Substitutions in a minibinder against S-adenosylmethionine tRNA ribosyltransferase

The target was S-adenosylmethionine tRNA ribosyltransferase: MTETDRQLARRLERVIVDLLERRAATASICPSDAAREAYEGDGEGWRDLMEPARRAAWRLVAAGEVEVTQAGRPVTEDEVHGPVRIRRARR

The starting minibinder was: MSRHLENAFEAMLYDYPEAEELIEALARALEPGFEEAAELGDEEAEDRLVDEFQRRLFRYLRENA

Computed backbone of the complex, before any changes:
């Protein structure tokens, strides 16, 4: 992983946490929420941040900060396919 | 289209670009609820609507697999 990739990863992790903090404790966001929030340009470039945002979410899962869900159920990275939501980890 | 609906739509389209017509139809069906929730500032309603959007998409894919 390059230095630029590490900087992007940290920024996306921070964005995810900040977005969740601005919402109710039970709220969820989509990876696209984080991608759009982190993107600093015009147009469709935020789409390039979708995979980094998903990876950032999984790093936050590993750190115990968030859960990744599908249809309201927590899922694991190994078996997930399709759109996910991100929410604060339960205690 | 509310921002939350747009973001959910784009996330689904990213994962299932071949299902664009289905995703569009689901978004259209849910749009009035998203618009009302956004007008009222009801973020919990918007969350429930995104979960419903995903639930309908996963149900369709499961039933037609």
């Amino acid at each position: 992983m390059t230095e630029t990739d590490r900087q992007l990863a940290r920024r996306l992790e921070r964005v995810i946490v900040d977005l969740l903090e601005r919402r109710a404790a039970t709220a969820s966001i989509c990876p696209s929420d984080a991608a759009r929030e982190a993107y600093e340009g015009d147009g469709e470039g935020w789409r390039d941040l979708m995979e980094p945002a998903r990876r950032a979410a999984w790093r936050l899962v590993a750190a115990g900060e968030v859960e990744v869900t599908q249809a309201g159920r927590p899922v694991t990275e190994d078996e997930v396919h399709g759109p996910v939501r991100i929410r604060r980890a339960r205690r | 289209m509310s921002r939350h609906l747009e973001n959910a739509f784009e996330a689904m389209l990213y994962d299932y670009p071949e299902a664009e017509e289905l995703i569009e139809a689901l978004a259209r069906a849910l749009e009035p609820g998203f618009e009302e929730a956004a007008e009222l500032g009801d973020e919990e309603a918007e969350d429930r609507l995104v979960d419903e959007f995903q639930r309908r998409l996963f149900r369709y894919l499961r039933e037609n697999a």

All structures and effects described here were computed, by predicting each complex and evaluating its interface, and none was measured.

The substitution D15A was predicted to stabilize the complex. In helix 1 of the binder, Asp15 had formed a salt bridge with target Arg54 and rested against Gly82 and Pro83 in a target loop. Alanine lost the bridge but kept the loop contacts, suggesting that a small nonpolar group suited this spot. This design became the template, the best so far and the basis for further substitutions.

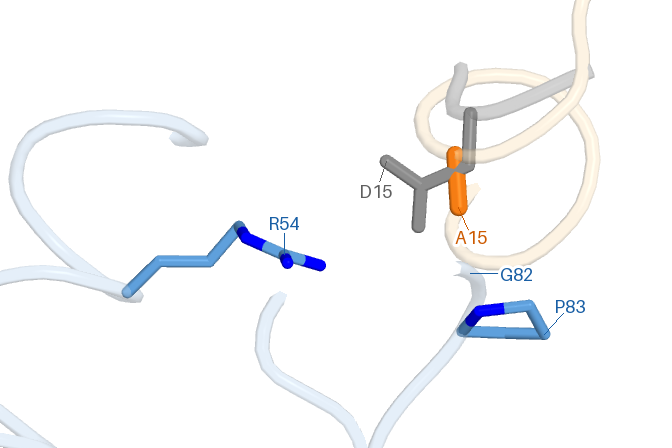
D15A beside target Arg54, Gly82 and Pro83, with the old side chain in gray, the new one in orange and target residues in blue. Dashes in these pictures mark polar contacts in a single prediction; the description keeps to bonds found in a majority of the models.

With M12R, the modelled interface deteriorated sharply, and the template was kept. Binder Met12, also in helix 1, had lain against target Pro83. A charged side chain may be a poor partner for that nonpolar ring, although the variant could not be placed reliably on the target.

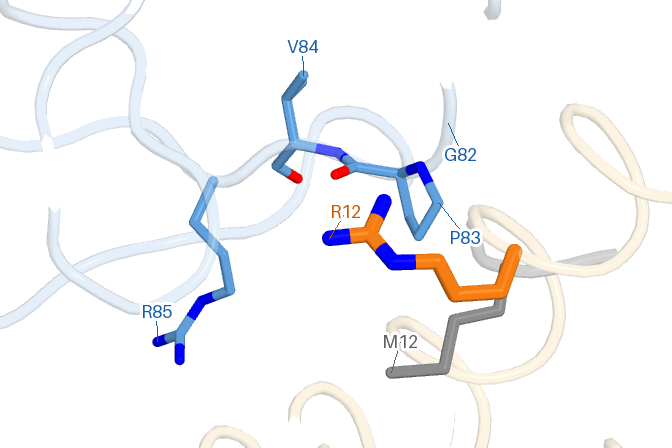
M12R, overlaid on the template's pose, near target Gly82, Pro83, Val84 and Arg85.

E43Q/D47Q was expected to reduce affinity greatly and was set aside. In binder helix 3, Glu43 had grazed target Arg23, while Asp47 had paired with target Arg85 and hydrogen-bonded to the backbone of target Ser28. Removing negative charge near arginines was a plausible cause, but the new binding geometry was uncertain and neither substitution was tested alone.

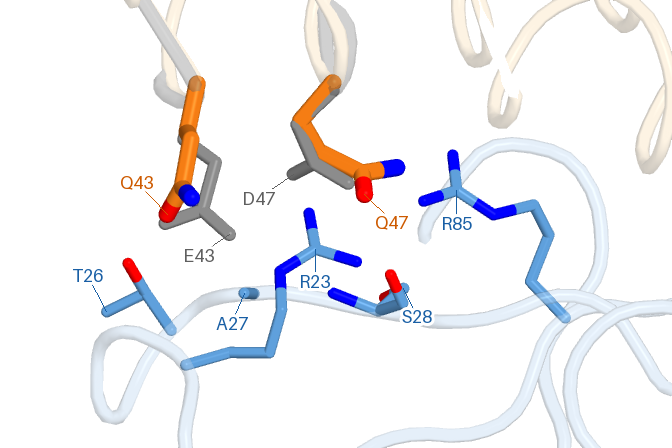
E43Q/D47Q, overlaid on the template's pose, near target Arg23, Ser28 and Arg85.

A15D/L57I was predicted to destabilize the complex and was not adopted. Binder Ala15 and Leu57, the latter in helix 3, had both touched target Pro83. No dependable arrangement emerged for the variant. The result agreed with the earlier preference for alanine at position 15, though isoleucine's different branching may also have mattered.

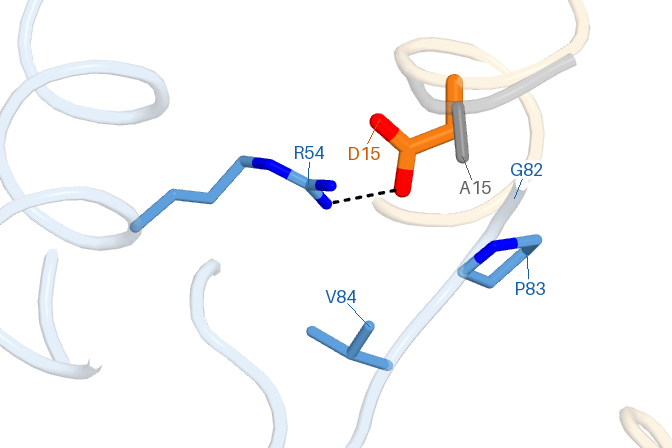
A15D with target Arg54, Gly82, Pro83 and Val84.

Y14N caused a marked deterioration of the modelled interface, leaving the template unchanged. Binder Tyr14, in helix 1, had lain across target Met50, Glu51 and Arg54 and hydrogen-bonded to the glutamate. Asparagine was probably too short and polar to cover this helical surface, although its own contacts could not be established.

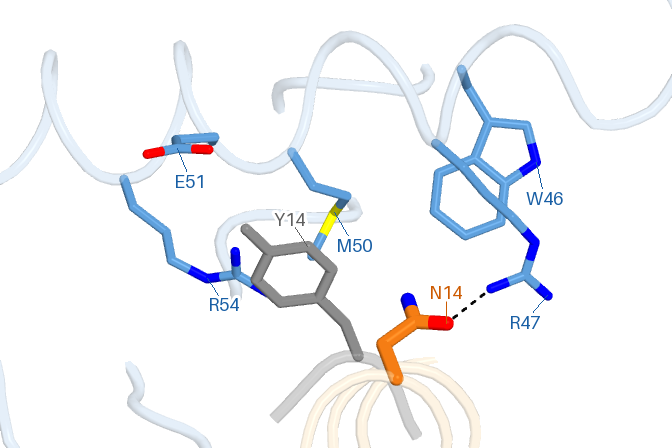
Y14N with target Met50, Glu51 and Arg54.

A11D was expected to enhance affinity greatly and was carried forward. In helix 1, binder Ala11 had simply touched target Cys30. Aspartate kept that contact and hydrogen-bonded to both the backbone and side chain of target Ser32. This serine lies near the start of a helix, where exposed backbone amides often welcome a carboxylate. The gain apparently outweighed the loss of a salt bridge between binder Asp51 and target Arg85.

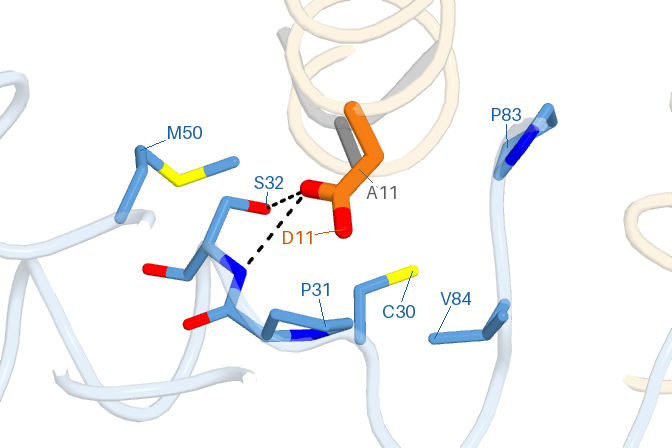
A11D with target Cys30, Pro31 and Ser32.

D11L/R55K was predicted to destabilize the complex severely and was discarded. Leucine could not reproduce the hydrogen bonds from binder Asp11 to target Ser32, which seemed the likeliest cause. However, binder Arg55 in helix 3 had contacted target Ala71, so its replacement might also have contributed. The prediction gave no reliable placement for this design.

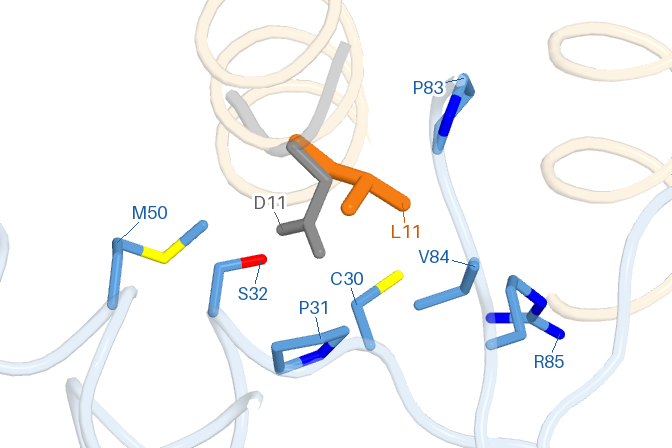
D11L with target Cys30, Pro31 and Ser32.

With F9Y/M12A, the modelled interface improved, and both substitutions entered the template. Binder position 9, in helix 1, made no consistent target contact with either side chain, while Ala12 only brushed target Pro83, against which methionine had packed. Nearby, binder Glu6 gained contact with target Arg36, and binder Tyr14 with target Glu51. The helix may have settled differently, but neither substitution could be credited alone.

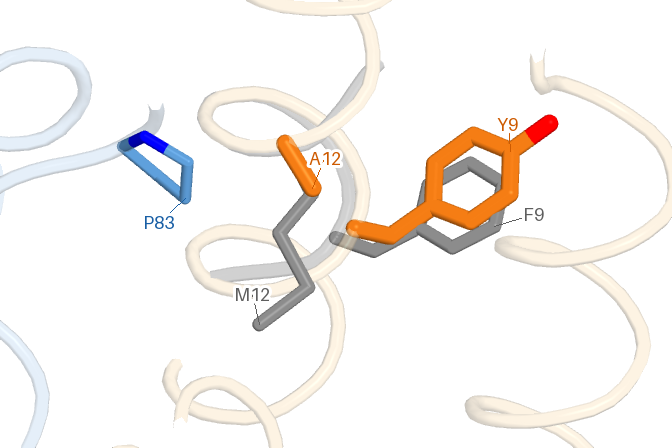
F9Y/M12A with target Pro83.

E10Q/R55F was expected to reduce affinity and was not retained. Binder Glu10, in helix 1, had leaned on target Trp46 and formed a salt bridge with target Arg47. Glutamine preserved the packing but offered the arginine only a neutral hydrogen bond. Binder Phe55 scarcely reached target Ala71, whose backbone had accepted a hydrogen bond from the original arginine. Either loss could explain the result.

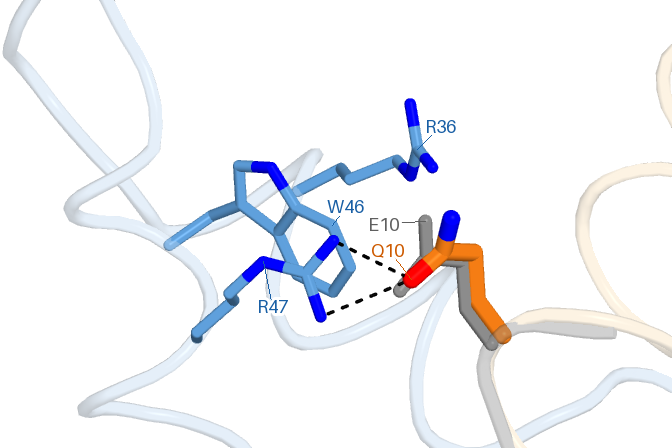
E10Q with target Arg36, Trp46 and Arg47.

Y14L/L57W was predicted to destabilize the complex strongly, so the template stood. Leucine removed the binder's aromatic cover over target Met50, Glu51 and Arg54, and tryptophan added bulk where binder Leu57 had met target Pro83. Lost coverage and crowding were both possible, but the variant's position was too uncertain to distinguish them.

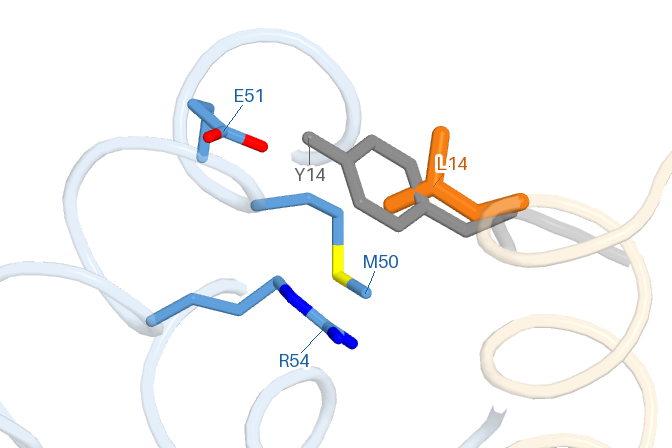
Y14L with target Met50, Glu51 and Arg54.

For N7T/L57K, a large reduction in affinity was expected, and the pair was dropped. Binder Asn7, in helix 1, had touched target Cys30 and hydrogen-bonded to target Ser32, Asp33 and Arg36. Branched threonine might have fitted this polar site poorly, or lysine might have been an unsuitable replacement for leucine beside target Pro83. No trustworthy model of the complex was available to decide.

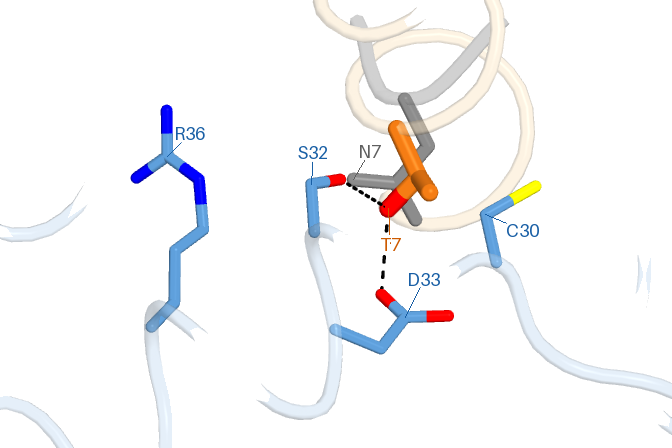
N7T with target Cys30, Ser32, Asp33 and Arg36.

The modelled interface deteriorated substantially with A15M/F58W, which was not kept. Binder Met15 retained alanine's loop contacts and reached target Arg54, while binder Tyr14 lost its hold on that arginine and on target Glu51. In helix 3, binder Phe58 had packed against target Gln70 and Pro83, whereas tryptophan merely skimmed target His81. One or both larger side chains may have disturbed the fit.

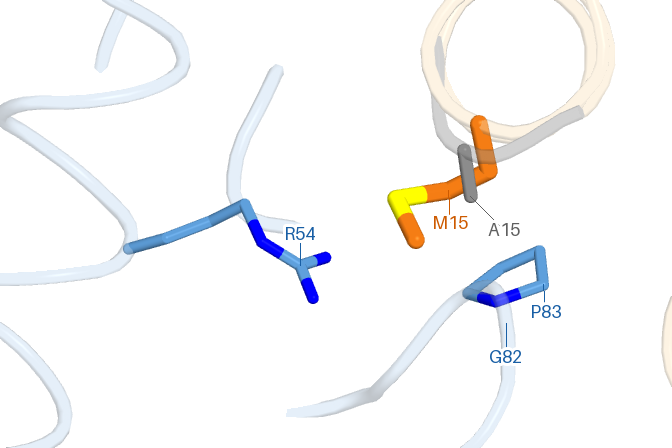
A15M with target Arg54, Gly82 and Pro83.

F58L was predicted to destabilize the complex considerably, and the template stayed as it was. Binder Leu58 still met target Gln70 but no longer reached target Pro83. Aromatic rings often pack favorably against proline, so losing this contact may have been costly in this background. Farther away, binder Glu6 and Asn7 lost their packing against target Arg36 and Cys30, respectively.

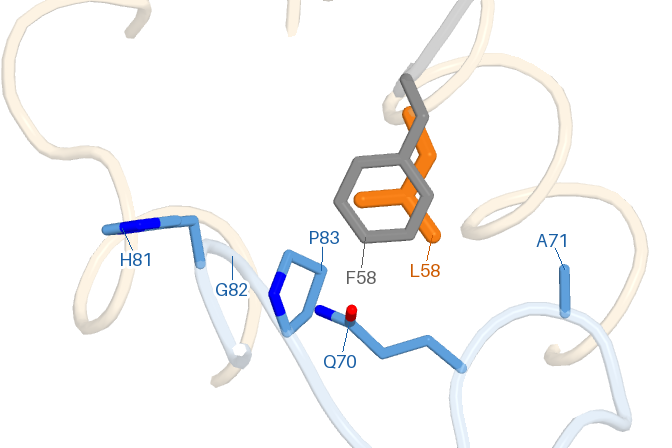
F58L with target Gln70, Ala71 and Pro83.

E10V/D11S was expected to reduce affinity sharply and was set aside. Binder Val10 stayed against target Trp46 but could not form the salt bridge to target Arg47. Binder Ser11 made only glancing contacts and lacked aspartate's hydrogen bonds to target Ser32. Together, these losses suggested that packing alone could not replace the acidic groups of helix 1.

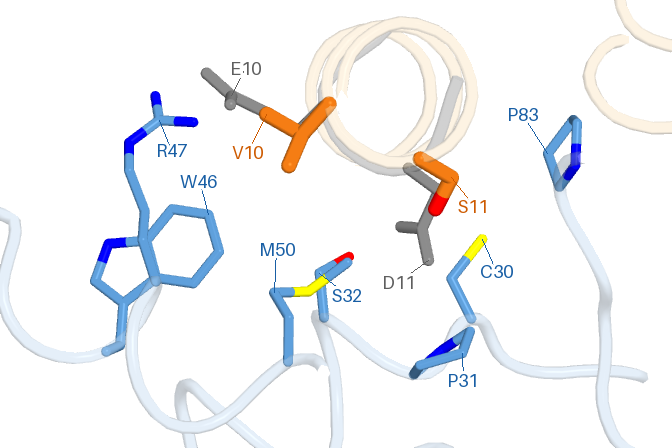
E10V/D11S with target Ser32, Trp46 and Arg47.

With H4K/Y9F, the modelled interface deteriorated, and neither substitution was kept. Neither binder position had made consistent target contact, and Phe9 still made none. Lys4, however, brought positive charge from helix 1 close to target Arg23 and Arg85. The salt bridge from binder Asp51 to target Arg85, present again in the template, also disappeared. Repulsion was a reasonable explanation, though an effect of position 9 could not be excluded.

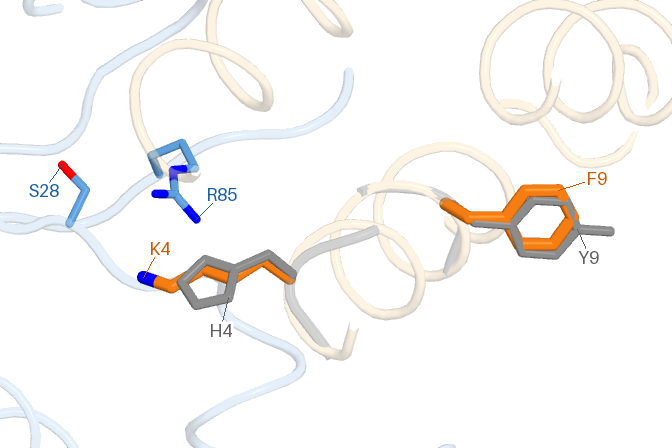
H4K/Y9F with target Ser28 and Arg85.

Q54W/L57V was predicted to destabilize the complex greatly and was discarded. In helix 3, binder Gln54 had hydrogen-bonded to the backbone of target Ala71 and, like binder Leu57, touched target Pro83. Tryptophan may have been too bulky or valine too short, but the variant had no well-defined placement in which to check.

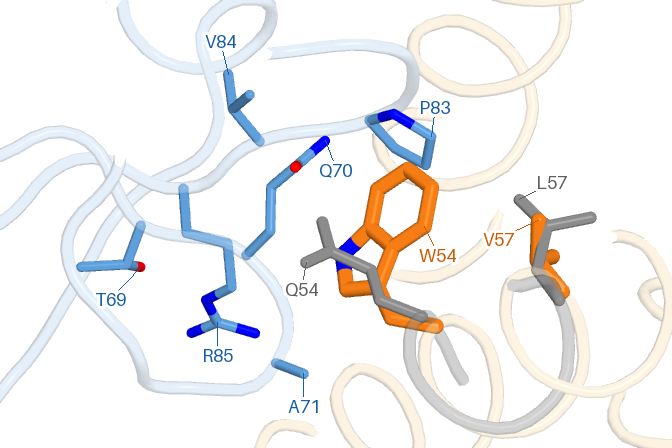
Q54W/L57V with target Gln70, Ala71, Pro83 and Arg85.

E10I/Y14R was expected to reduce affinity markedly, leaving the template in place. Binder Ile10 contacted target Trp46 and Arg47 without the former salt bridge. Binder Arg14 exchanged tyrosine's broad packing for a salt bridge to target Glu51, but lay near the like charge of target Arg54. Binder Asp11 also lost its hydrogen bonds to target Ser32. The new ion pair apparently could not offset these costs.

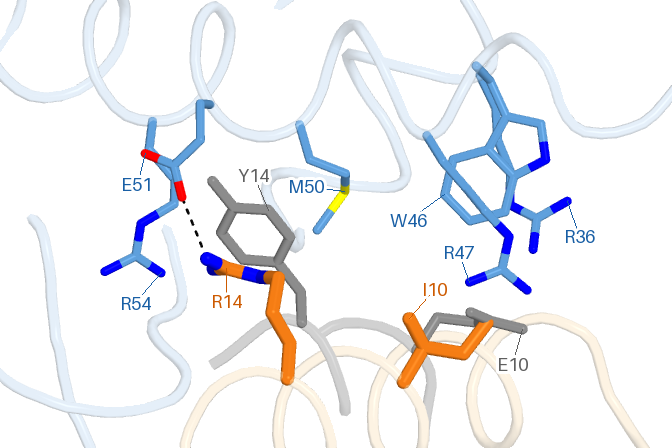
E10I/Y14R with target Trp46, Arg47, Glu51 and Arg54.

N7S/F58L was predicted to stabilize the complex and became the template. Binder Ser7 kept the contact with target Cys30 and the hydrogen bond to target Asp33, giving up those to target Ser32 and Arg36. Binder Leu58 again met only target Gln70. Because F58L alone had fared much worse on the same template, the gain could be assigned to N7S, at least alongside Leu58. The contacts did not readily explain it, though the smaller serine may have allowed a closer fit, since binder Asp11 regained contact with target Cys30.

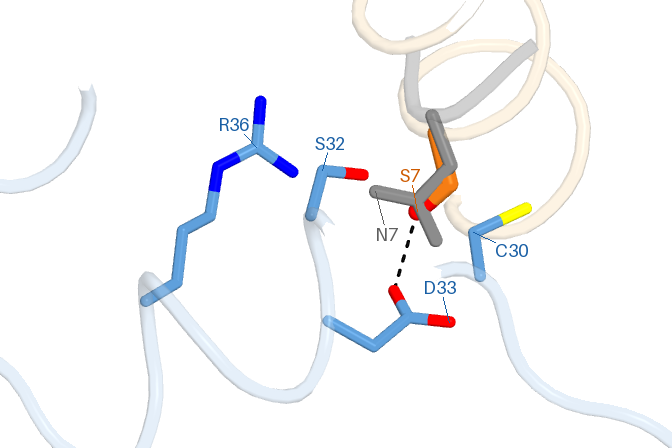
N7S with target Cys30, Ser32, Asp33 and Arg36.

The best design overall carried N7S/F9Y/A11D/M12A/D15A/F58L, and its confidently modelled interface was greatly improved over the start. Its sequence was: MSRHLESAYEDALYAYPEAEELIEALARALEPGFEEAAELGDEEAEDRLVDEFQRRLLRYLRENA

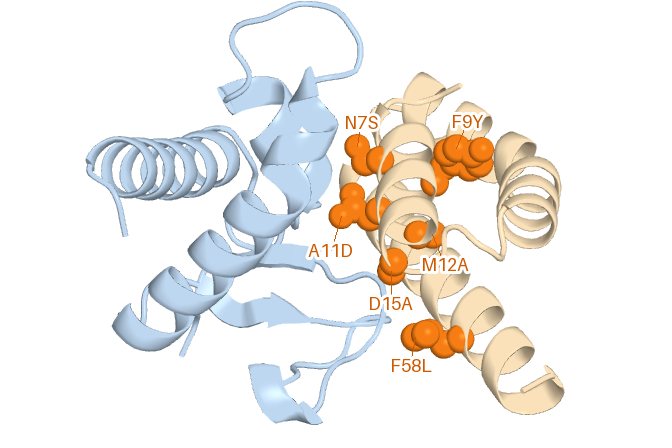
The whole final complex, with the target in pale blue, the binder in pale orange and side chains that differ from the start as orange spheres.

Against this target, the predictions favored a binder that presented acidic groups from helices 1 and 3. The clearest gain came from binder Asp11, hydrogen-bonded to target Ser32. Binder Glu6 and Glu10 paired with target Arg36, and Glu10 also with target Arg47, while binder Glu43 and Asp47 paired with target Arg23 and Arg85, respectively. Acid was not preferred everywhere, since alanine did better at position 15.

The favored binder also had a small polar serine at position 7, alanine at 12 and an aromatic Tyr14 over target Met50 and Arg54. Its Gln54 bonded to the backbone of target Ala71, and its Leu57 covered target Pro83. At position 58, leucine was accepted only together with Ser7. The predictions disfavored positive charge at binder positions 4, 12, 14 and 57, removal of the acids at 10, 11, 43 and 47, smaller side chains at 14, and added bulk at 15, 54, 57 and 58, although most of these cautions rested on paired substitutions.